Nanobody mutants against a PFL_4695 family protein

The target is an integrating conjugative element protein of the PFL_4695 family, from Gammaproteobacteria.

Target sequence: MLPVNTPELIPGKVTSRSLQLPSIGALFLIGDDPDSRQWLSQHAARLAQLHAVGLVVNVSTIAGLQSLRTLAPDILLSPASGSELARRLQLQHYPVLITESTLTQQPSL

Starting nanobody, numbered sequentially along the chain: QVQLVESGGGVVQPGRSLRLSCAASGFISSIILMGWYRQAPGKQRELVARIAIYEGRTNYADSVKGRFTISRDNSKNTMYLQMNSLKPEDTAVYYCAALDLGSGDFLEYHWGQGTQVTVSS

A model of the two together, with the target as the first chain:
Amino acid sequence: MLPVNTPELIPGKVTSRSLQLPSIGALFLIGDDPDSRQWLSQHAARLAQLHAVGLVVNVSTIAGLQSLRTLAPDILLSPASGSELARRLQLQHYPVLITESTLTQQPSL
Amino acid sequence: QVQLVESGGGVVQPGRSLRLSCAASGFISSIILMGWYRQAPGKQRELVARIAIYEGRTNYADSVKGRFTISRDNSKNTMYLQMNSLKPEDTAVYYCAALDLGSGDFLEYHWGQGTQVTVSS
């Protein structure tokens, strides 16, 4: 299970754009880096309101994963490779929220 | 290709229990998440419970916490929803869902056909 590595993705800026995905709810991608941790803390309440599921796409240790879970205890965080998503969505960076209609680093209020 | 088949729905009186099952078949090795959603007449479909396949972590809607339990039998590729202390507001069509990262279609949840649960006196 651990480590999970996604070489296609690194922390960085993501430009918002429209999507047309099946109506499945909200999914977000993060790693175990400081930028992902700050983003998760900042947006946890909104992500929980959306019932978002988090994929932790780069994480090396159980301690790192548990640390992320303490930042957002009401959100399901699953370690998983993000390589397929990165290819299909032409993504290079996280953190990012993916909904049926939007790909964005800035969840709306 | 993933196929999901729900069973176990029915009509019951308030306070009783039901157990829903969702059998998964096909290319299930890339499923990372399974769950139950429900849709009452005139309402939007809402999350009930989810389970992460890797480690079994679970997530529940507030309205069902303490009453419903999601579980999975890895040997049968079957997910269950134990619904205790049923209330009339639990009346809905219950759908099994799976998130599959390896599907041919773009980031698609797979959905079952739904099973009716009716709680009435």

Every structure and every verdict on binding here comes from computation rather than experiment.

Is the mutant with phenylalanine in place of Leu101, in the binder's CDR3, predicted to strengthen or weaken binding? It is predicted to weaken it, so the starting design stays. Leu101 rests against the target's Leu55 and Leu85, whereas the mutant cannot be placed reliably on the target. Both side chains are hydrophobic, so the larger, flatter ring may simply fit this patch poorly.

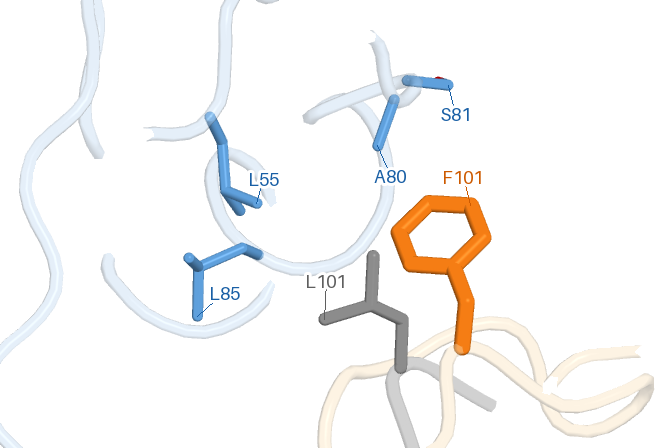
Phenylalanine in place of Leu101 near target Leu55, Ala80, Ser81 and Leu85, with the old side chain gray, the new one orange and target residues blue. Each close-up shows one of several predicted models, with close polar atoms joined by dashes; the description keeps to bonds found in a majority of the models.

Does tryptophan in place of Gly104, in CDR3, make the binder stick better? No, predicted binding stays roughly where it was, and glycine remains. Gly104 only grazes the target's Arg88, while Trp104 forms a backbone hydrogen bond to it. Elsewhere the binder gains contacts with target Met1 and Ile24, but its Arg50 stops packing against target Val53. These changes may offset one another.

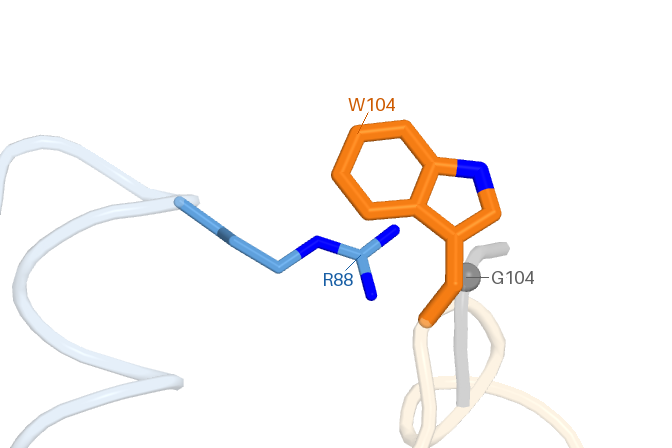
Tryptophan in place of Gly104, with target Arg88.

Does the mutant with tryptophan in place of Ser103, also in CDR3, bind more or less avidly than the best design so far? About equally avidly, by prediction, so it is set aside. Ser103 just brushes the target's Arg88, and tryptophan finds no lasting partner, which suggests that its extra surface goes unused.

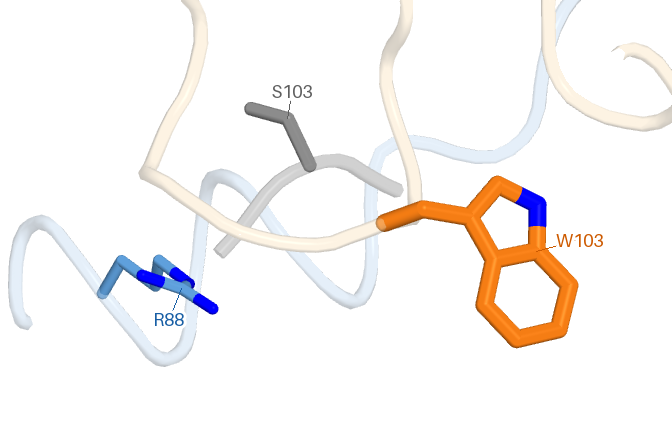
Tryptophan in place of Ser103, with target Arg88.

Is tryptophan in place of Glu55, in CDR2, predicted to strengthen or weaken binding? It is predicted to weaken it, and the mutation is dropped. Glu55 forms a salt bridge with Arg69 on a target helix, and the mutant has no dependable modelled position. Losing the negative charge is a plausible cause, though the ring's bulk could also contribute.

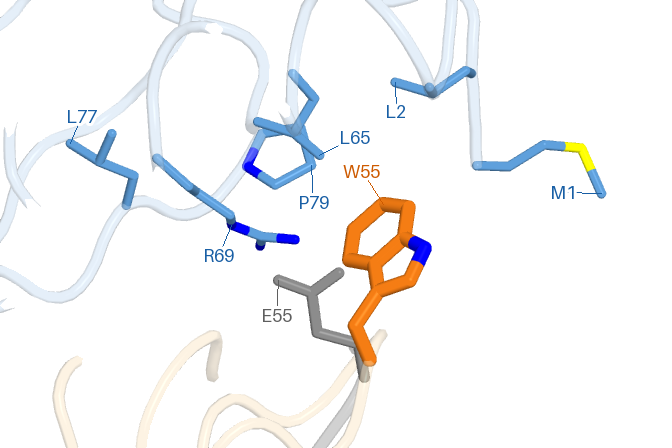
Tryptophan in place of Glu55, with target Met1, Leu2, Leu65, Arg69, Leu77 and Pro79.

Does valine in place of Tyr109, in CDR3, give the binder a better grip? No, it makes predicted binding worse, so tyrosine stays. Tyr109 lies against Ile24 in a target loop, and with valine the arrangement of the complex becomes uncertain. A short, branched side chain probably cannot cover the surface that the aromatic ring reaches.

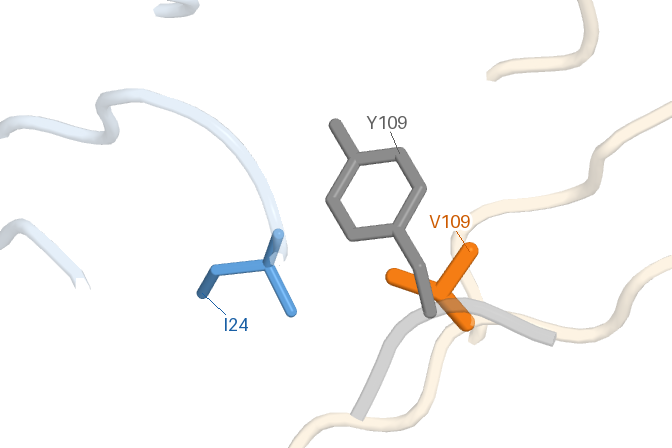
Valine in place of Tyr109, with target Ile24.

With leucine in place of Ala52, in CDR2, does the binder hold the target more or less avidly? Far more avidly, according to the prediction, and this becomes the best design so far. Alanine hardly reaches the target's Leu76, while leucine packs against both Leu76 and Ser78. The longer hydrophobic side chain likely fills space that a methyl group leaves empty. The gain comes even though binder Ile32, Arg50 and Phe106 lose their packing against target Leu55, Val53 and Arg88, respectively.

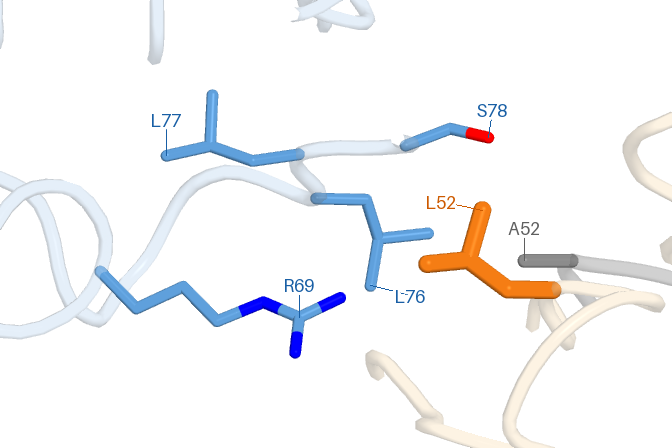
Leucine in place of Ala52, with target Arg69, Leu76, Leu77 and Ser78.

Is leucine in place of Phe106, in CDR3, expected to strengthen or weaken binding? Neither; predicted binding stays about the same, and phenylalanine is retained. In the design carrying Leu52, Phe106 has no consistent contact with the target, and its replacement only skims target Pro22 and Arg88. Neither side chain appears to contribute much in this setting.

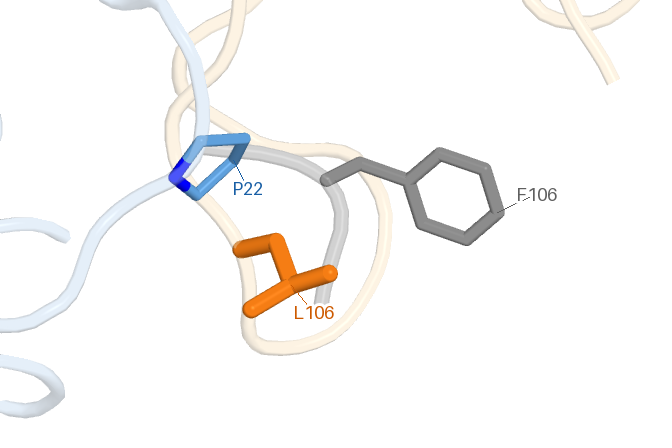
Leucine in place of Phe106 near target Pro22, with the old binder laid onto the new pose.

Does methionine in place of Arg57, in CDR2, make the binder stick better? No, modelled binding is roughly unchanged, so arginine stays. Arg57 packs against the target's Arg69, bringing two positive charges close together. Methionine keeps the packing without the charge, and binder Phe106 picks up target Leu21. The apparent repulsion may therefore cost little.

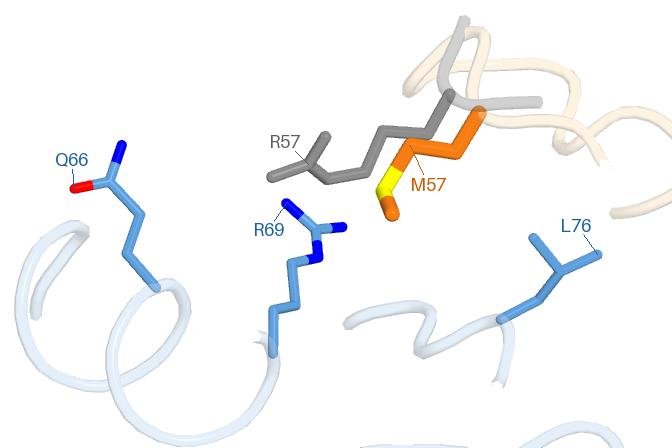
Methionine in place of Arg57, with target Gln66, Arg69 and Leu76.

Does the mutant with leucine in place of Arg50, in CDR2, bind more or less avidly than the best design so far? Far less avidly, by prediction, and it is discarded. Arg50 donates a hydrogen bond to the backbone of the target's His51. Leucine's side chain cannot do so, and makes only glancing contact with target His51, Val53 and Leu76. This position seems to need arginine's reach and polar tip.

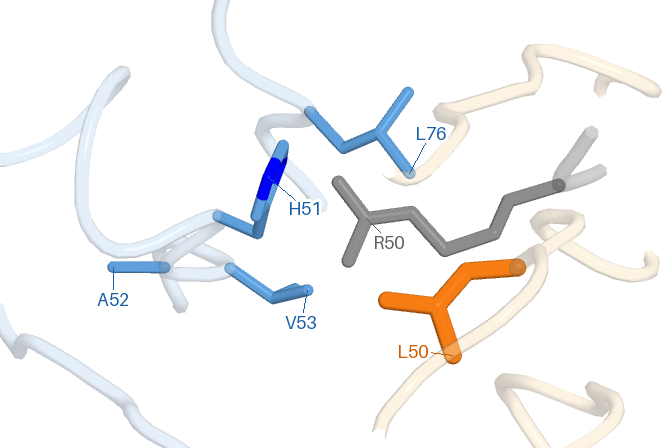
Leucine in place of Arg50, with target His51, Ala52, Val53 and Leu76.

Is aspartate in place of Glu55, in CDR2, predicted to strengthen or weaken binding? It is predicted to strengthen it greatly, and Asp55 joins Leu52 in the best design so far. Both acids form the salt bridge with the target's Arg69, and binder Tyr54 loses its contact with target Met1, so the contacts do not explain the gain. One possibility is that aspartate, a carbon shorter, holds the charge in position with less flexibility.

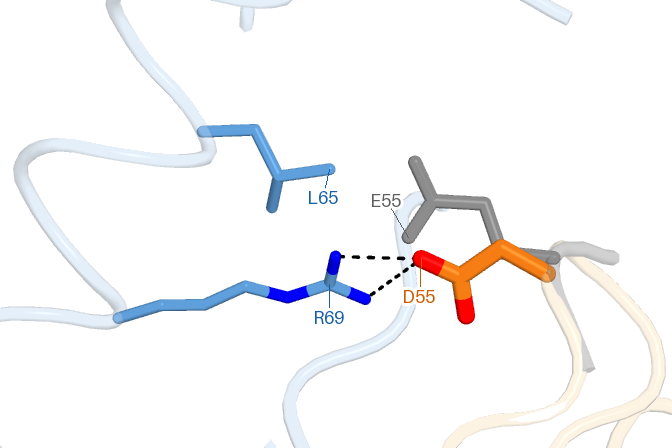
Aspartate in place of Glu55, with target Leu65 and Arg69.

Does tyrosine in place of Asp105, in CDR3, improve the binder's hold? No, predicted binding stays roughly where it was, and the mutation is not kept. Either residue makes a backbone hydrogen bond to the target's Arg88. Because that bond uses the binder's main chain, it can plausibly survive a very different side chain.

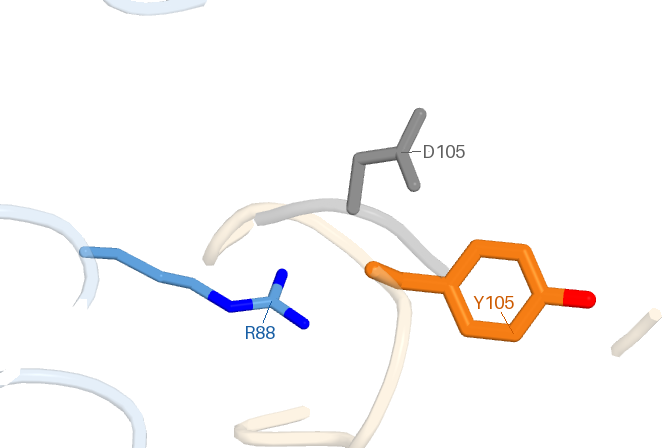
Tyrosine in place of Asp105, with target Arg88.

With tyrosine in place of Arg57, does the binder engage the target more or less avidly? About equally avidly in the prediction, so the design is unchanged. The ring takes over the packing against target Arg69, and binder Arg50 gains contact with target Leu76. As with methionine, removing the positive charge brings no clear benefit.

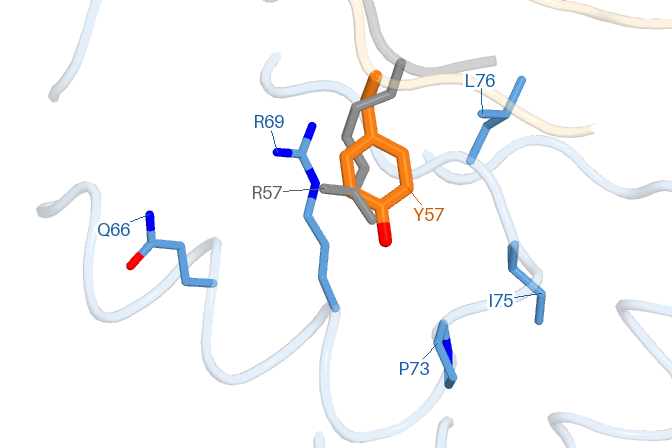
Tyrosine in place of Arg57, with target Gln66, Arg69, Pro73, Ile75 and Leu76.

Is glycine in place of Leu107, in CDR3, predicted to strengthen or weaken binding? Neither; predicted binding is about the same, and glycine is not adopted. Leu107 sits against the target's hydrophobic Ile24, Leu27 and Leu85, while glycine retains only a faint touch on Ile24. The contacts alone would suggest a loss, so leucine's packing may be offset by some cost in the shape of the loop.

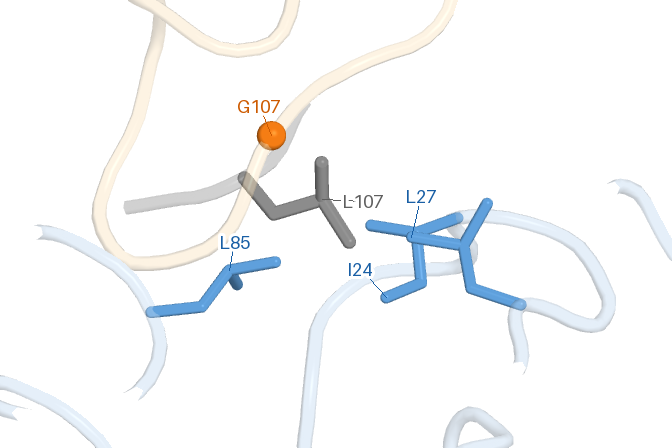
Glycine in place of Leu107, with target Ile24, Leu27 and Leu85.

Does valine in place of Thr58, in CDR2, make the binder stick better? No, computed binding hardly moves, and threonine stays. The two residues have similar shapes, and each only grazes the target's Leu76. Exchanging a hydroxyl for a methyl group probably matters little at so marginal a contact.

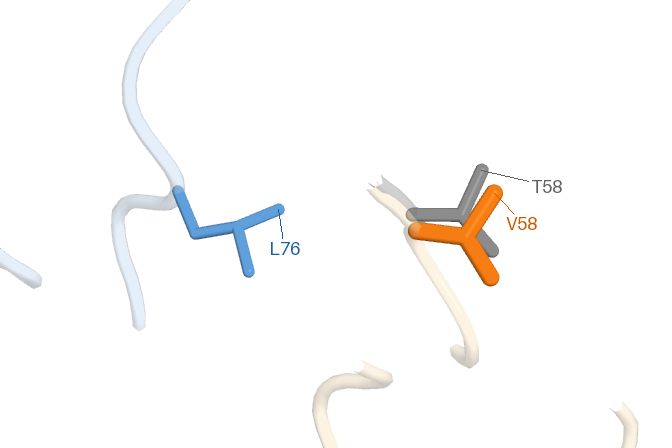
Valine in place of Thr58, with target Leu76.

Does the mutant with proline in place of Leu107, in CDR3, bind more or less avidly than the best design so far? More avidly, by prediction, and Pro107 is carried forward with Leu52 and Asp55. Like leucine, proline packs against target Ile24, Leu27 and Leu85. Binder Glu108 and Tyr109 now also meet target Ser23 and Gly25, respectively, and binder Arg50 meets target Leu76. Proline's ring restricts the backbone, so it may settle the loop into a suitable shape while preserving the packing that glycine gives up.

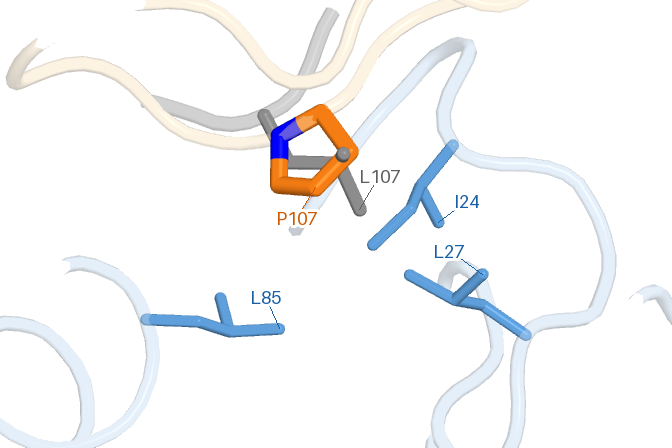
Proline in place of Leu107, with target Ile24, Leu27 and Leu85.

Is alanine in place of the binder's Arg57 expected to strengthen or weaken binding? Neither; predicted binding stays about the same, and arginine remains. Alanine scarcely reaches target Arg69 and Leu76, while binder Tyr54 gains packing against target Leu65. The packing and the charge repulsion at position 57 disappear together, and may either cancel or both be minor.

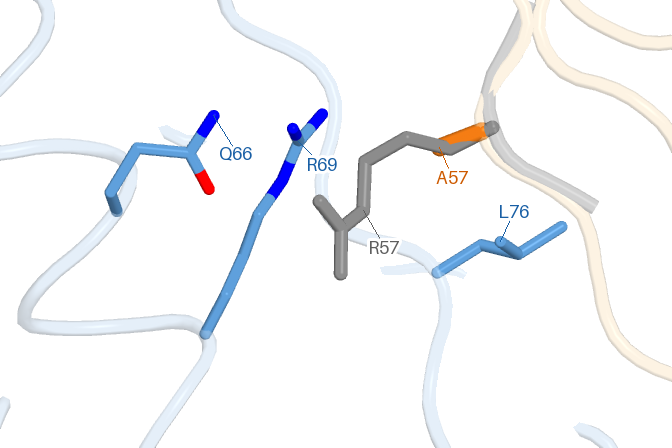
Alanine in place of Arg57, with target Gln66, Arg69 and Leu76.

Does lysine in place of Glu108, in CDR3, tighten the binder's hold? No, modelled binding is roughly as before, so glutamate is kept. Both residues lie against the target's Ser23, and the mutant adds a backbone hydrogen bond from binder Gly104 to target Glu84. Tolerance of a full charge reversal suggests that the contact at position 108 depends little on charge.

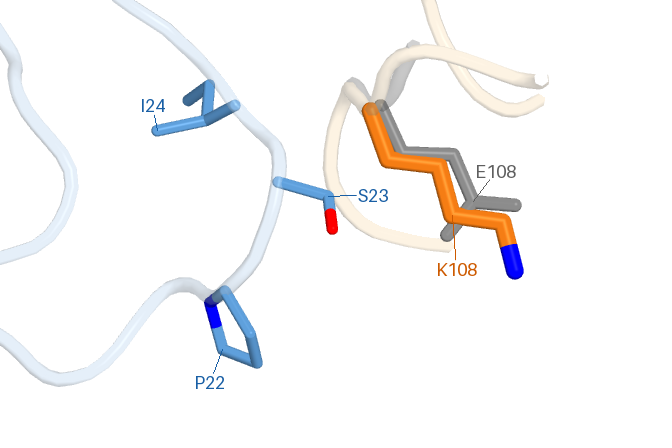
Lysine in place of Glu108, with target Pro22, Ser23 and Ile24.

With glutamate in place of Arg57, does the binder hold the target more or less avidly? About equally avidly, by prediction, and the mutation is left out. Glutamate keeps the packing against target Arg69 and turns a pairing of like charges into a salt bridge. The contacts do not explain why this fails to help, though binder Asp55 already offers that arginine an acidic partner.

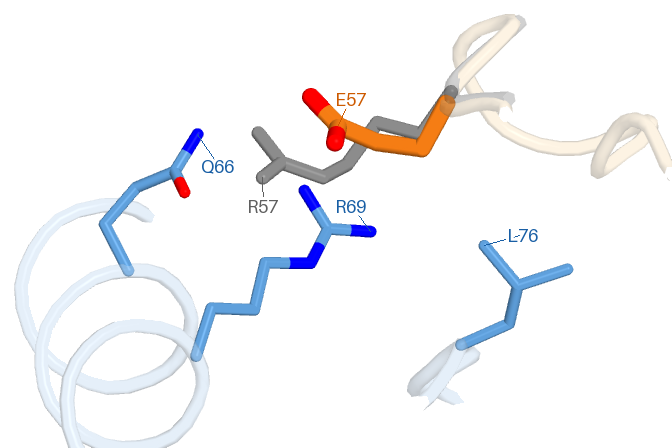
Glutamate in place of Arg57, with target Gln66, Arg69 and Leu76.

The best design overall has leucine in place of Ala52, aspartate in place of Glu55 and proline in place of Leu107. It is predicted to bind far better than the starting design, and its interface is modelled with confidence.

Final sequence: QVQLVESGGGVVQPGRSLRLSCAASGFISSIILMGWYRQAPGKQRELVARILIYDGRTNYADSVKGRFTISRDNSKNTMYLQMNSLKPEDTAVYYCAALDLGSGDFPEYHWGQGTQVTVSS

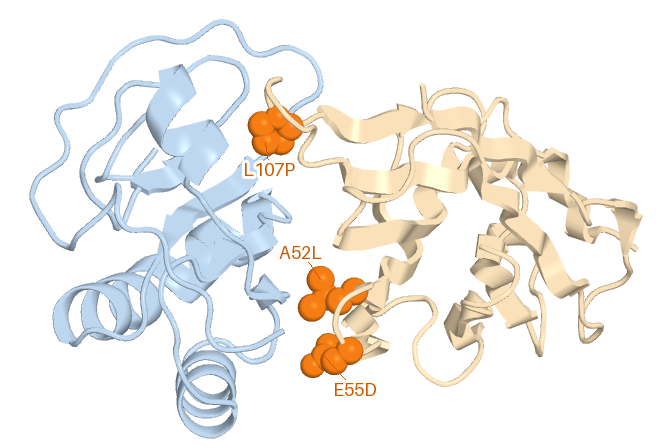
The whole final complex, with the target pale blue, the binder pale orange and the side chains that differ from the start as orange spheres.

Against this target, the predictions favor a CDR2 that combines hydrophobic packing with well-placed polar groups. Binder position 50 does best with arginine, reaching the backbone of target His51, and position 52 with leucine, covering target Leu76 and Ser78. Position 55 favors an acid facing target Arg69, with aspartate well ahead of glutamate.

In CDR3, the predictions favor leucine at 101 against target Leu55, proline at 107 against target Ile24, Leu27 and Leu85, and tyrosine at 109 along the target loop from Ser23 to Gly25. Binder Leu33, Leu47, Tyr54, Asn59 and Leu99 also line the final interface, but no mutant tests their preferences.

The changes to avoid, on these predictions, are leucine at binder position 50, tryptophan at 55, phenylalanine at 101 and valine at 109. The mutations tried at 57, 58, 103 to 106 and 108 make little difference, even when they add a large ring or a salt bridge. Predicted binding here appears to reward side chains of suitable length and shape at a few positions more than added bulk or charge pairing elsewhere.